Client: How does a binder grip a surface where greasy side chains, including tryptophan, proline and methionine, lie among charged arginines and an aspartate? That is the problem posed by this site on a DUF2288 domain-containing protein from Gammaproteobacteria.

The target is: MNDEERTLRARLNAETGKLEWPEVERHFARGAVVKVSASLDLVEVAARMAGDDVAAIRGWMEAGTLCRASDDDARIWGARRPLFWAVVAAPWLLVQEIEYSDAP

The starting nanobody is: QVQLQESGGGLVQAGGSLRLSCAASGITFRGNALAWYRQTPGKQRERIAIILDEEIITYVDSVKGRFTISRDDAKNTMYLQMNSLIPEDTAVYYCNLISMLVTSFDSFWGRGTQVTVSS

Predicted starting complex, target first:
């Protein structure tokens, strides 16, 4: 891993924050939300998207662990109101639901 | 069967303007991210602008304020308005479409159009 990759990952990690559905909804309305499975490392996905790693992104999407958020997702999120870890990999907002069982 | 075609490149004097266009067949722009890249010989392609919609646009610093990306989804066409051109803007400019669906991710490229800015 070179210095540019290390710097990118550190920046993305520092920019990762918690969002609630109303904040995510604004981005969803513009088609910008990408859903990241709890099984993936959110920062790694963001770094690969920023780096245009088509093979990695396609692999995750074919596996069903990464997808563009759907109208069904929005409907479910509107009702359940989960918290998300979120980070921007322009033009996308990547979101990963925080599971309730992850509480200390 | 997806084809992207840039047009509008050419030779222009420093301080001048050009408008690049990108038209597509086999895929629609609506809902997809669109970008302009440029490349000088011996260097990697550099993404200079990306648009998802009119409120989600990002530019690299070297073109901010001088270049404007836009899209007309009804005409399936993307544009790059380039003002205040300088010799350092000389490059091949490429249209890029990023199609992200529920289960698929594809990236499509045009053949490129040469822009040459003379002093």
């Amino acid at each position: 891993m070179n210095d540019e990759e290390r710097t990118l990952r550190a920046r993305l990690n520092a920019e990762t924050g918690k969002l609630e559905w109303p904040e995510v909804e604004r981005h969803f309305a513009r088609g910008a939300v990408v859903k990241v499975s709890a099984s993936l490392d959110l920062v790694e996905v963001a770094a690969r998207m920023a780096g245009d790693d088509v093979a990695a992104i396609r692999g995750w999407m074919e596996a069903g662990t990464l997808c563009r958020a759907s109208d069904d997702d929005a409907r479910i999120w509107g009702a359940r109101r989960p918290l998300f870890w979120a980070v921007v990999a322009a033009p996308w907002l990547l979101v990963q639901e925080i599971e309730y069982s992850d509480a200390p | 069967q997806v084809q992207l075609q840039e047009s509008g490149g050419g030779l222009v004097q420093a301080g001048g303007s050009l408008r690049l266009s990108c038209a597509a067949s086999g895929i629609t722009f609506r809902g997809n991210a669109l970008a302009w890249y440029r490349q000088t010989p011996g260097k990697q392609r550099e993404r200079i602008a990306i648009i998802l919609d009119e409120e989600i646009i990002t530019y690299v610093d070297s073109v901010k304020g001088r270049f404007t990306i836009s899209r007309d989804d009804a005409k399936n066409t993307m544009y790059l308005q380039m003002n205040s051109l300088i010799p350092e803007d000389t490059a091949v400019y490429y249209c890029n479409l990023i199609s992200m669906l529920v289960t698929s991710f594809d990236s499509f490229w045009g053949r490129g159009t040469q822009v040459t800015v003379s002093s």

Consultant: It has to cover the nonpolar surface without stranding the charges. Every structure and outcome here is computed, not measured. Numbering runs sequentially along each chain, with no antibody scheme, and mutations always refer to the binder.

At the start, I50, L52 and I56 in the binder's CDR2 loop gather around target P91, while its D53 and E55 form salt bridges with target R30. In CDR3, M100 lies against target V34, M61, R68 and W92, F105 covers target V54, I57 and M61, and D106 pairs with target R58. Each step is compared with the incumbent, the best design so far.

Client: Characterise the binding outcome of V102E in CDR3.

Consultant: Predicted binding is essentially unchanged, so the starting design stays. Valine only grazes the target, whereas glutamate makes a backbone hydrogen bond to target R68. The binder also shifts, bringing its I98 onto target P91 and W92 but losing the bond from its G31 to target R68. The gains and losses may cancel.

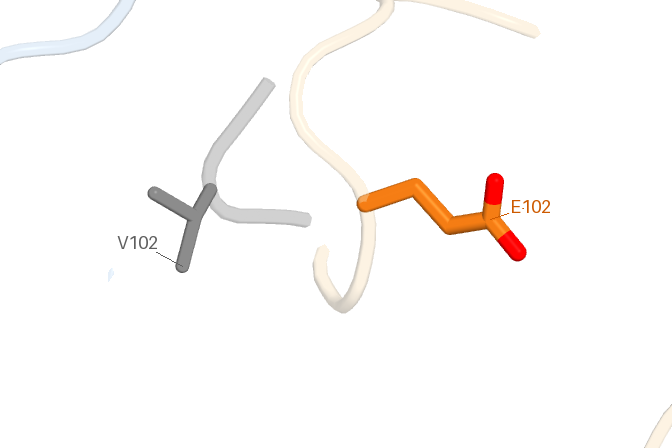
V102E, with the old binder laid onto the new pose and no target residue near enough to draw; close-ups show old side chains gray, new ones orange and target residues blue. Throughout, dashed lines are the polar contacts of just the one model drawn; the description keeps to bonds found in a majority of the models.

Client: Suppose L52F and V102T are introduced together. What happens to binding?

Consultant: It is predicted to weaken, and neither is kept. Leucine touches target A32, P91 and W92, but phenylalanine meets target R30 instead, in a shifted pose. Threonine gains a backbone hydrogen bond to target R68. The ring may fit poorly where leucine sits, though this pair alone cannot assign blame.

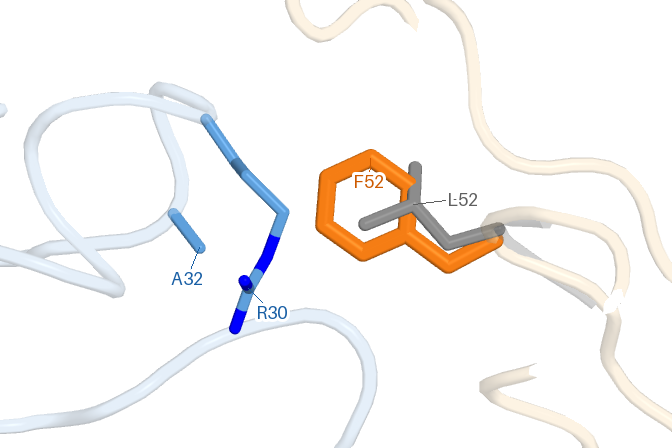
L52F with target R30 and A32, the old binder laid onto the new pose.

Client: Imagine a version that differs from the incumbent only by T58D in CDR2. How does its affinity compare?

Consultant: Predicted affinity is comparable, and the incumbent stays. Threonine just brushes target A90, and aspartate sits more closely against it. Alanine offers no charge to pair with, which may be why the closer contact brings no evident gain.

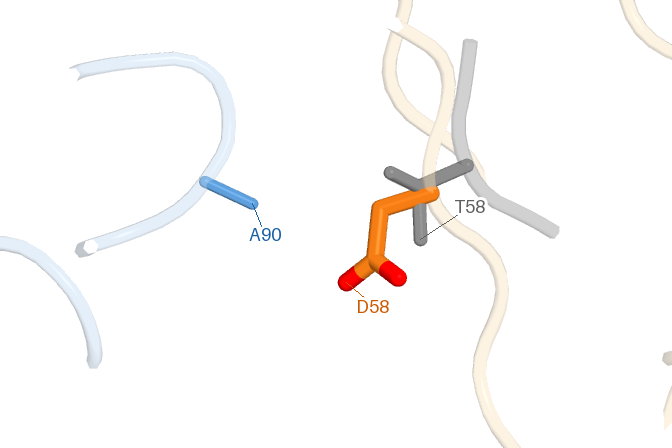
T58D beside target A90.

Client: Relative to the incumbent, is the variant with I50E and T58S tighter or looser?

Consultant: Far looser, by prediction, so it is dropped. Beforehand, binder I50 rests on target P91 and binder T58 skims target A90. The variant cannot be placed reliably, so its contacts are unknown. Putting a charge against a nonpolar proline ring is a plausible cost, but the serine may contribute.

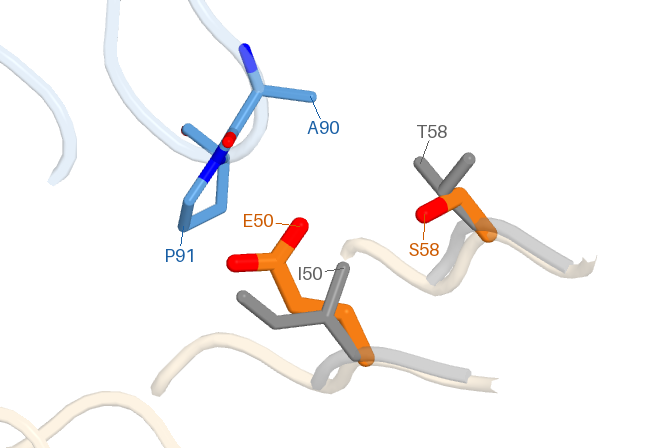
I50E and T58S with target A90 and P91, the variant laid onto the earlier pose.

Client: Would the nanobody bind better or worse after V102T alone?

Consultant: Neither; binding is expected to be similar, and valine stays. As with glutamate, the pose shifts, and a backbone hydrogen bond to target R68 appears at binder position 102 while the one from binder G31 disappears. This points to L52F as the likely liability in the earlier pair.

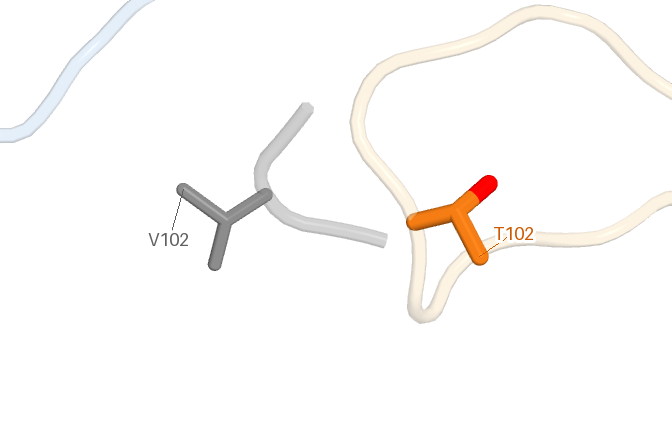
V102T, the old binder laid onto the new pose, with no target residue close enough to draw.

Client: What is the binding outcome of I98M with M100D, both in CDR3?

Consultant: Binding is predicted to be impaired, so both are discarded. Binder M100 spans target V34, M61, R68 and W92, with a backbone hydrogen bond to R68. Aspartate keeps only the M61 contact, and the pose moves. Binder position 98 stays marginal, grazing target R68 instead of W92. A short, charged side chain probably cannot replace methionine's nonpolar reach, although its effect is not isolated.

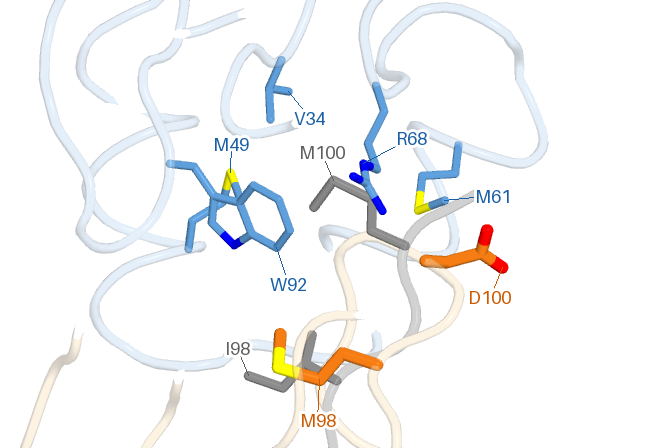
M100D and I98M with target V34, M49, M61, R68 and W92.

Client: Suppose D53Y goes into CDR2. What happens?

Consultant: Predicted binding weakens greatly, and aspartate stays. It lies against target R30 and forms a salt bridge that neutral tyrosine cannot make. No dependable pose emerges for the variant, so lost charge pairing and added bulk are both possible causes.

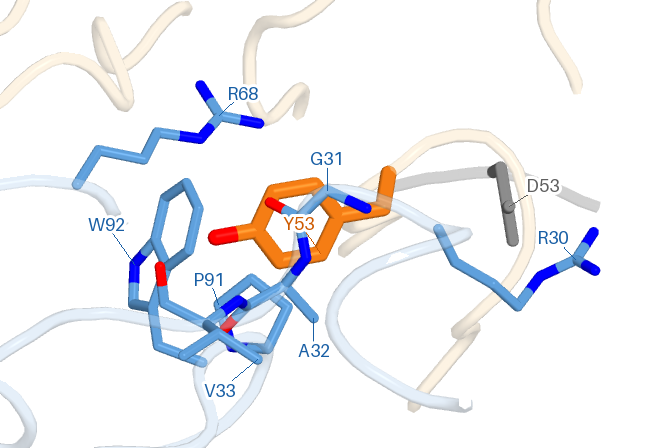
D53Y laid onto the earlier pose, with target R30, G31, A32, V33, R68, P91 and W92.

Client: Imagine the incumbent with just T103S and F105Y changed, in CDR3. How does affinity compare?

Consultant: Predicted affinity is much higher, and this becomes the incumbent. Tyrosine keeps phenylalanine's contacts with target V54 and I57 and its backbone hydrogen bond to target R58, gives up target M61, and adds a hydrogen bond to target D52. Binder S107 also bonds to that aspartate, while binder position 103 remains peripheral. A ring tipped with a hydroxyl seems well suited to a greasy patch bordered by an acid, though the two mutations share the credit.

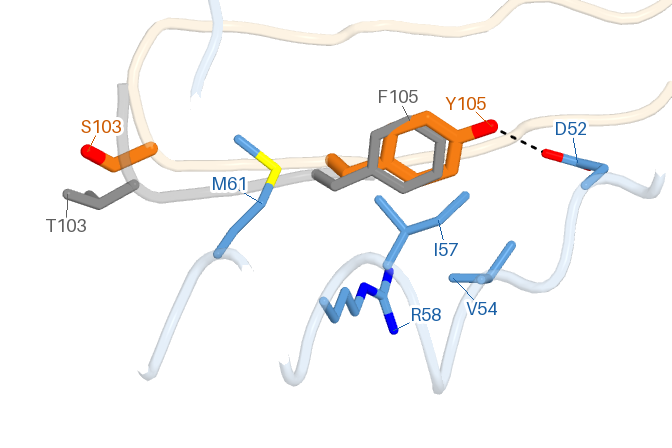
F105Y and T103S with target D52, V54, I57, R58 and M61.

Client: Against this new incumbent, is L101F tighter or looser?

Consultant: Neither; modelled affinity about matches, and leucine stays. Either residue at this CDR3 position only skims target M61 and R68, so the larger ring apparently finds little extra surface to cover.

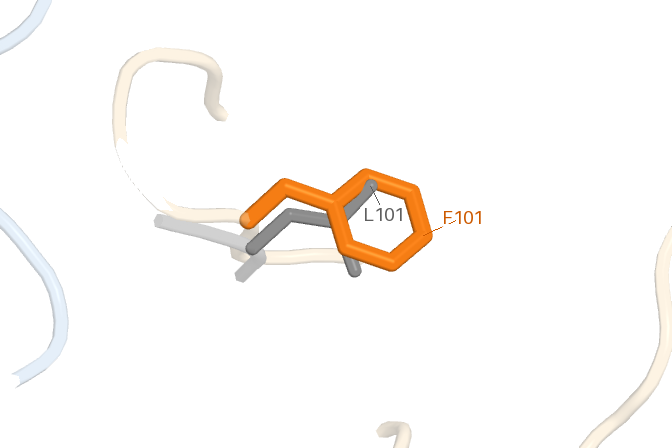
L101F, with no target residue close enough to draw.

Client: Would it bind better or worse after L52D and Y105H?

Consultant: Far worse, the prediction says, and neither is kept. The variant has no trustworthy placement. In the incumbent, binder L52 covers target A32, P91 and W92, while binder Y105 engages target D52, V54, I57 and R58. Making both more polar could undermine two nonpolar patches at once, but their shares cannot be separated.

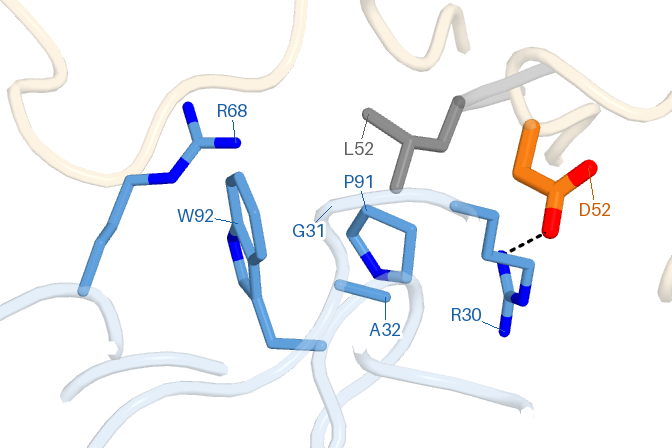
Binder L52D with target R30, G31, A32, R68, P91 and W92.

Client: Characterise the outcome of T58R with Y105M.

Consultant: Computed binding is severely impaired, and the incumbent stands. Arginine touches target A90 just as threonine now does. Methionine covers target V54, I57 and M61 but lacks tyrosine's hydrogen bond to target D52. Although binder Y37 picks up a bond to that aspartate, the salt bridge from binder D106 to target R58 is lost. Nonpolar contact alone may not replace tyrosine, but the new arginine could also be responsible.

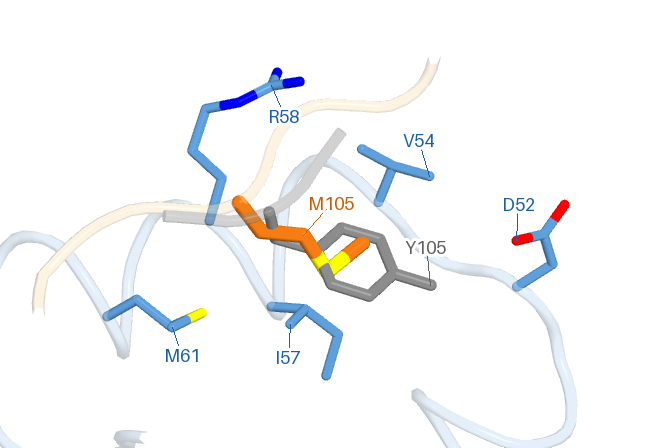
Y105M with target D52, V54, I57, R58 and M61.

Client: Suppose E55R and V102W are introduced. What happens to binding?

Consultant: Little change is predicted, and neither is carried forward. Binder position 55 still touches target R30, but its salt bridge gives way to two neighbouring positive charges. Tryptophan, like valine, makes only glancing contacts. The bridge therefore looks dispensable, unless the tryptophan compensates in a way the contacts do not show.

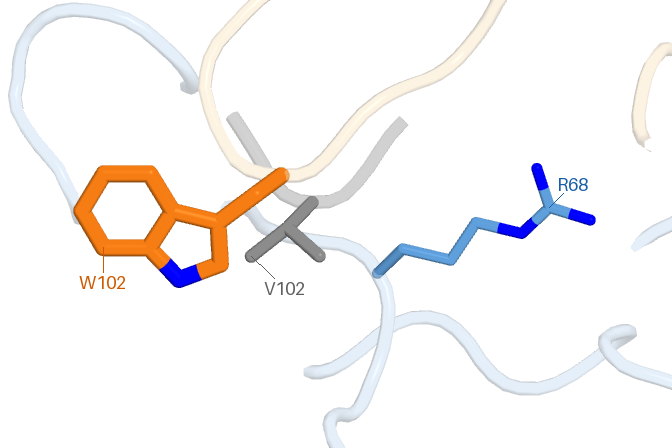
V102W near target R68.

Client: Imagine V102E as the only change, now on the incumbent carrying S103 and Y105. How does affinity compare?

Consultant: It is predicted to be higher, and this becomes the incumbent. Valine brushes target M61, C67 and R68, and glutamate only the first two, so direct contacts do not explain the gain. Elsewhere, binder Y105 comes to rest on target M61, which suggests a small loop adjustment. The same mutation is neutral in the starting design, so its value seems to depend on its neighbours.

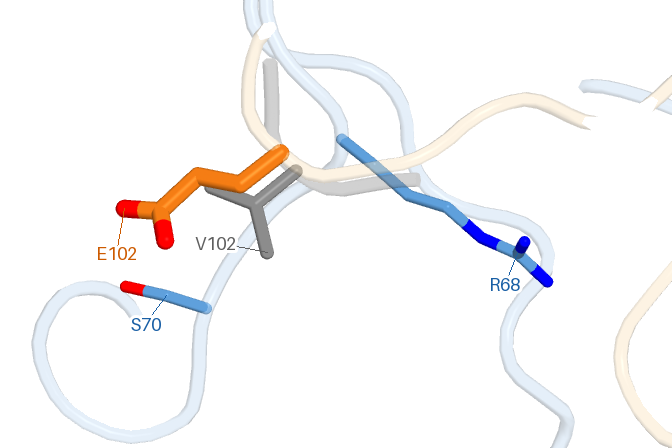
V102E near target R68 and S70.

Client: Relative to that incumbent, is L52F alone tighter or looser?

Consultant: Looser, by prediction, so leucine stays. Phenylalanine retains target A32, P91 and W92 and adds target G31. However, binder A33 loses target W92, and binder Y105 loses target M61. The larger ring may gain local contact at the expense of the fit elsewhere.

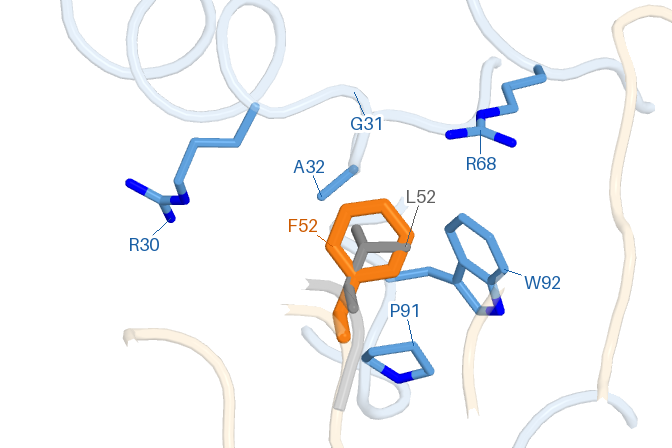
L52F with target R30, G31, A32, R68, P91 and W92.

Client: Would binding be better or worse after G31Y in the binder's CDR1?

Consultant: Neither; it is expected to be similar, and glycine stays. Both residues make the backbone hydrogen bond to target R68, and the added ring finds no new contact.

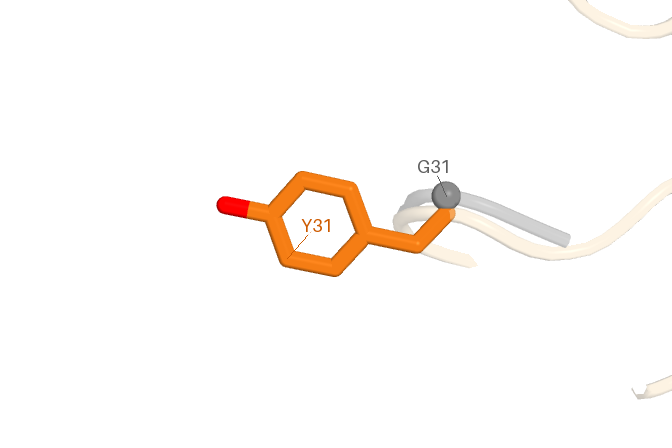
Binder G31Y, with no target residue close enough to draw.

Client: What is the binding outcome of I50W with S104Y?

Consultant: Predicted binding is greatly impaired, and both are dropped. Tryptophan meets target A90 and P91, as isoleucine now does, and CDR3 position 104 hardly reaches target M61 either way. The contacts do not explain the loss. Crowding is conceivable, since both side chains grow.

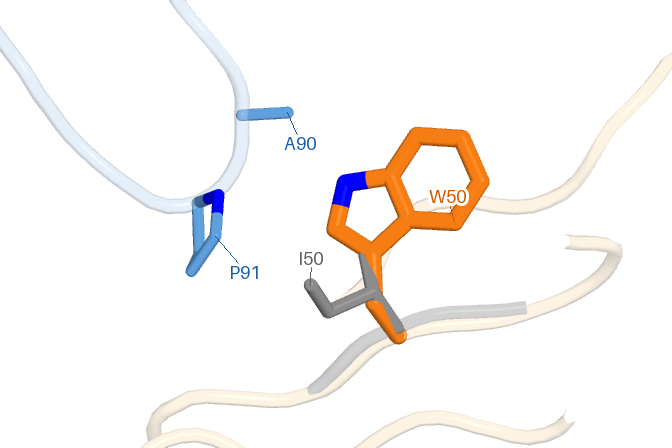
I50W beside target A90 and P91.

Client: Suppose L52I and I56L are introduced in CDR2. What happens?

Consultant: Binding is predicted to weaken sharply, so the incumbent remains. Binder position 52 keeps target A32 and P91 but loses W92, and binder position 56 keeps target R30 but loses P91. Binder I50 also parts from target A90. Leucine and isoleucine differ only in branching, so shape appears to matter here as well as greasiness, though neither swap is isolated.

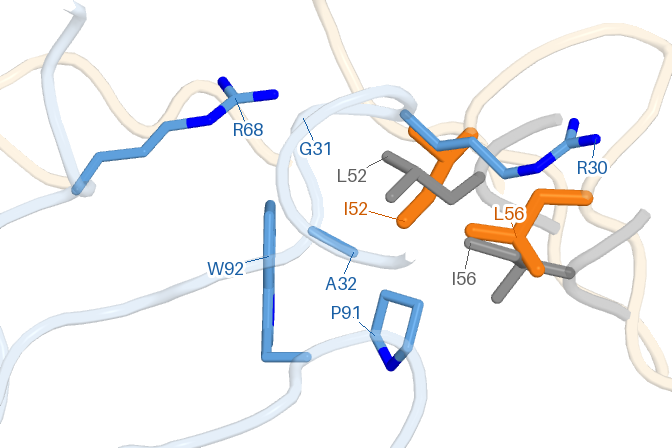
L52I and I56L with target R30, G31, A32, R68, P91 and W92.

Client: Which design is best overall?

Consultant: The one carrying V102E, T103S and F105Y, which is predicted to bind far better than the start, with a confidently modelled interface.

Its sequence is: QVQLQESGGGLVQAGGSLRLSCAASGITFRGNALAWYRQTPGKQRERIAIILDEEIITYVDSVKGRFTISRDDAKNTMYLQMNSLIPEDTAVYYCNLISMLESSYDSFWGRGTQVTVSS

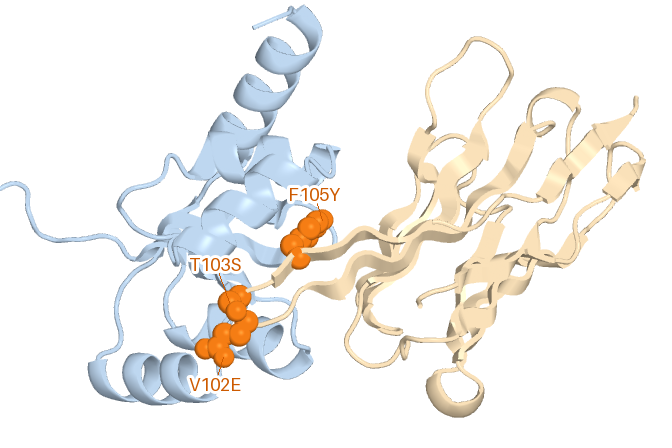
The final complex, target pale blue and binder pale orange, with side chains that differ from the start as orange spheres.

Client: What does this target want from a binder?

Consultant: The predictions favor closely fitted nonpolar side chains, with polar partners for selected charges. In CDR2, that means I50, L52 and I56 around target P91, and an aspartate at binder position 53 facing target R30. In CDR3, they favor a long nonpolar M100 reaching target V34, M49, M61 and W92, and Y105, alongside S103, covering target V54 and I57 while bonding to target D52. Binder D106 and S107 supply further polar contacts, though neither is varied, and E102 helps in this setting.

Binder positions 31, 55 and 101 appear to tolerate the changes tried. The predictions disfavor tyrosine at binder position 53 and phenylalanine at 52. On the weaker evidence of paired mutations, they also argue against acids at binder positions 50, 52 and 100, extra bulk at 50, altered branching at 52 and 56, and histidine or methionine in place of Y105.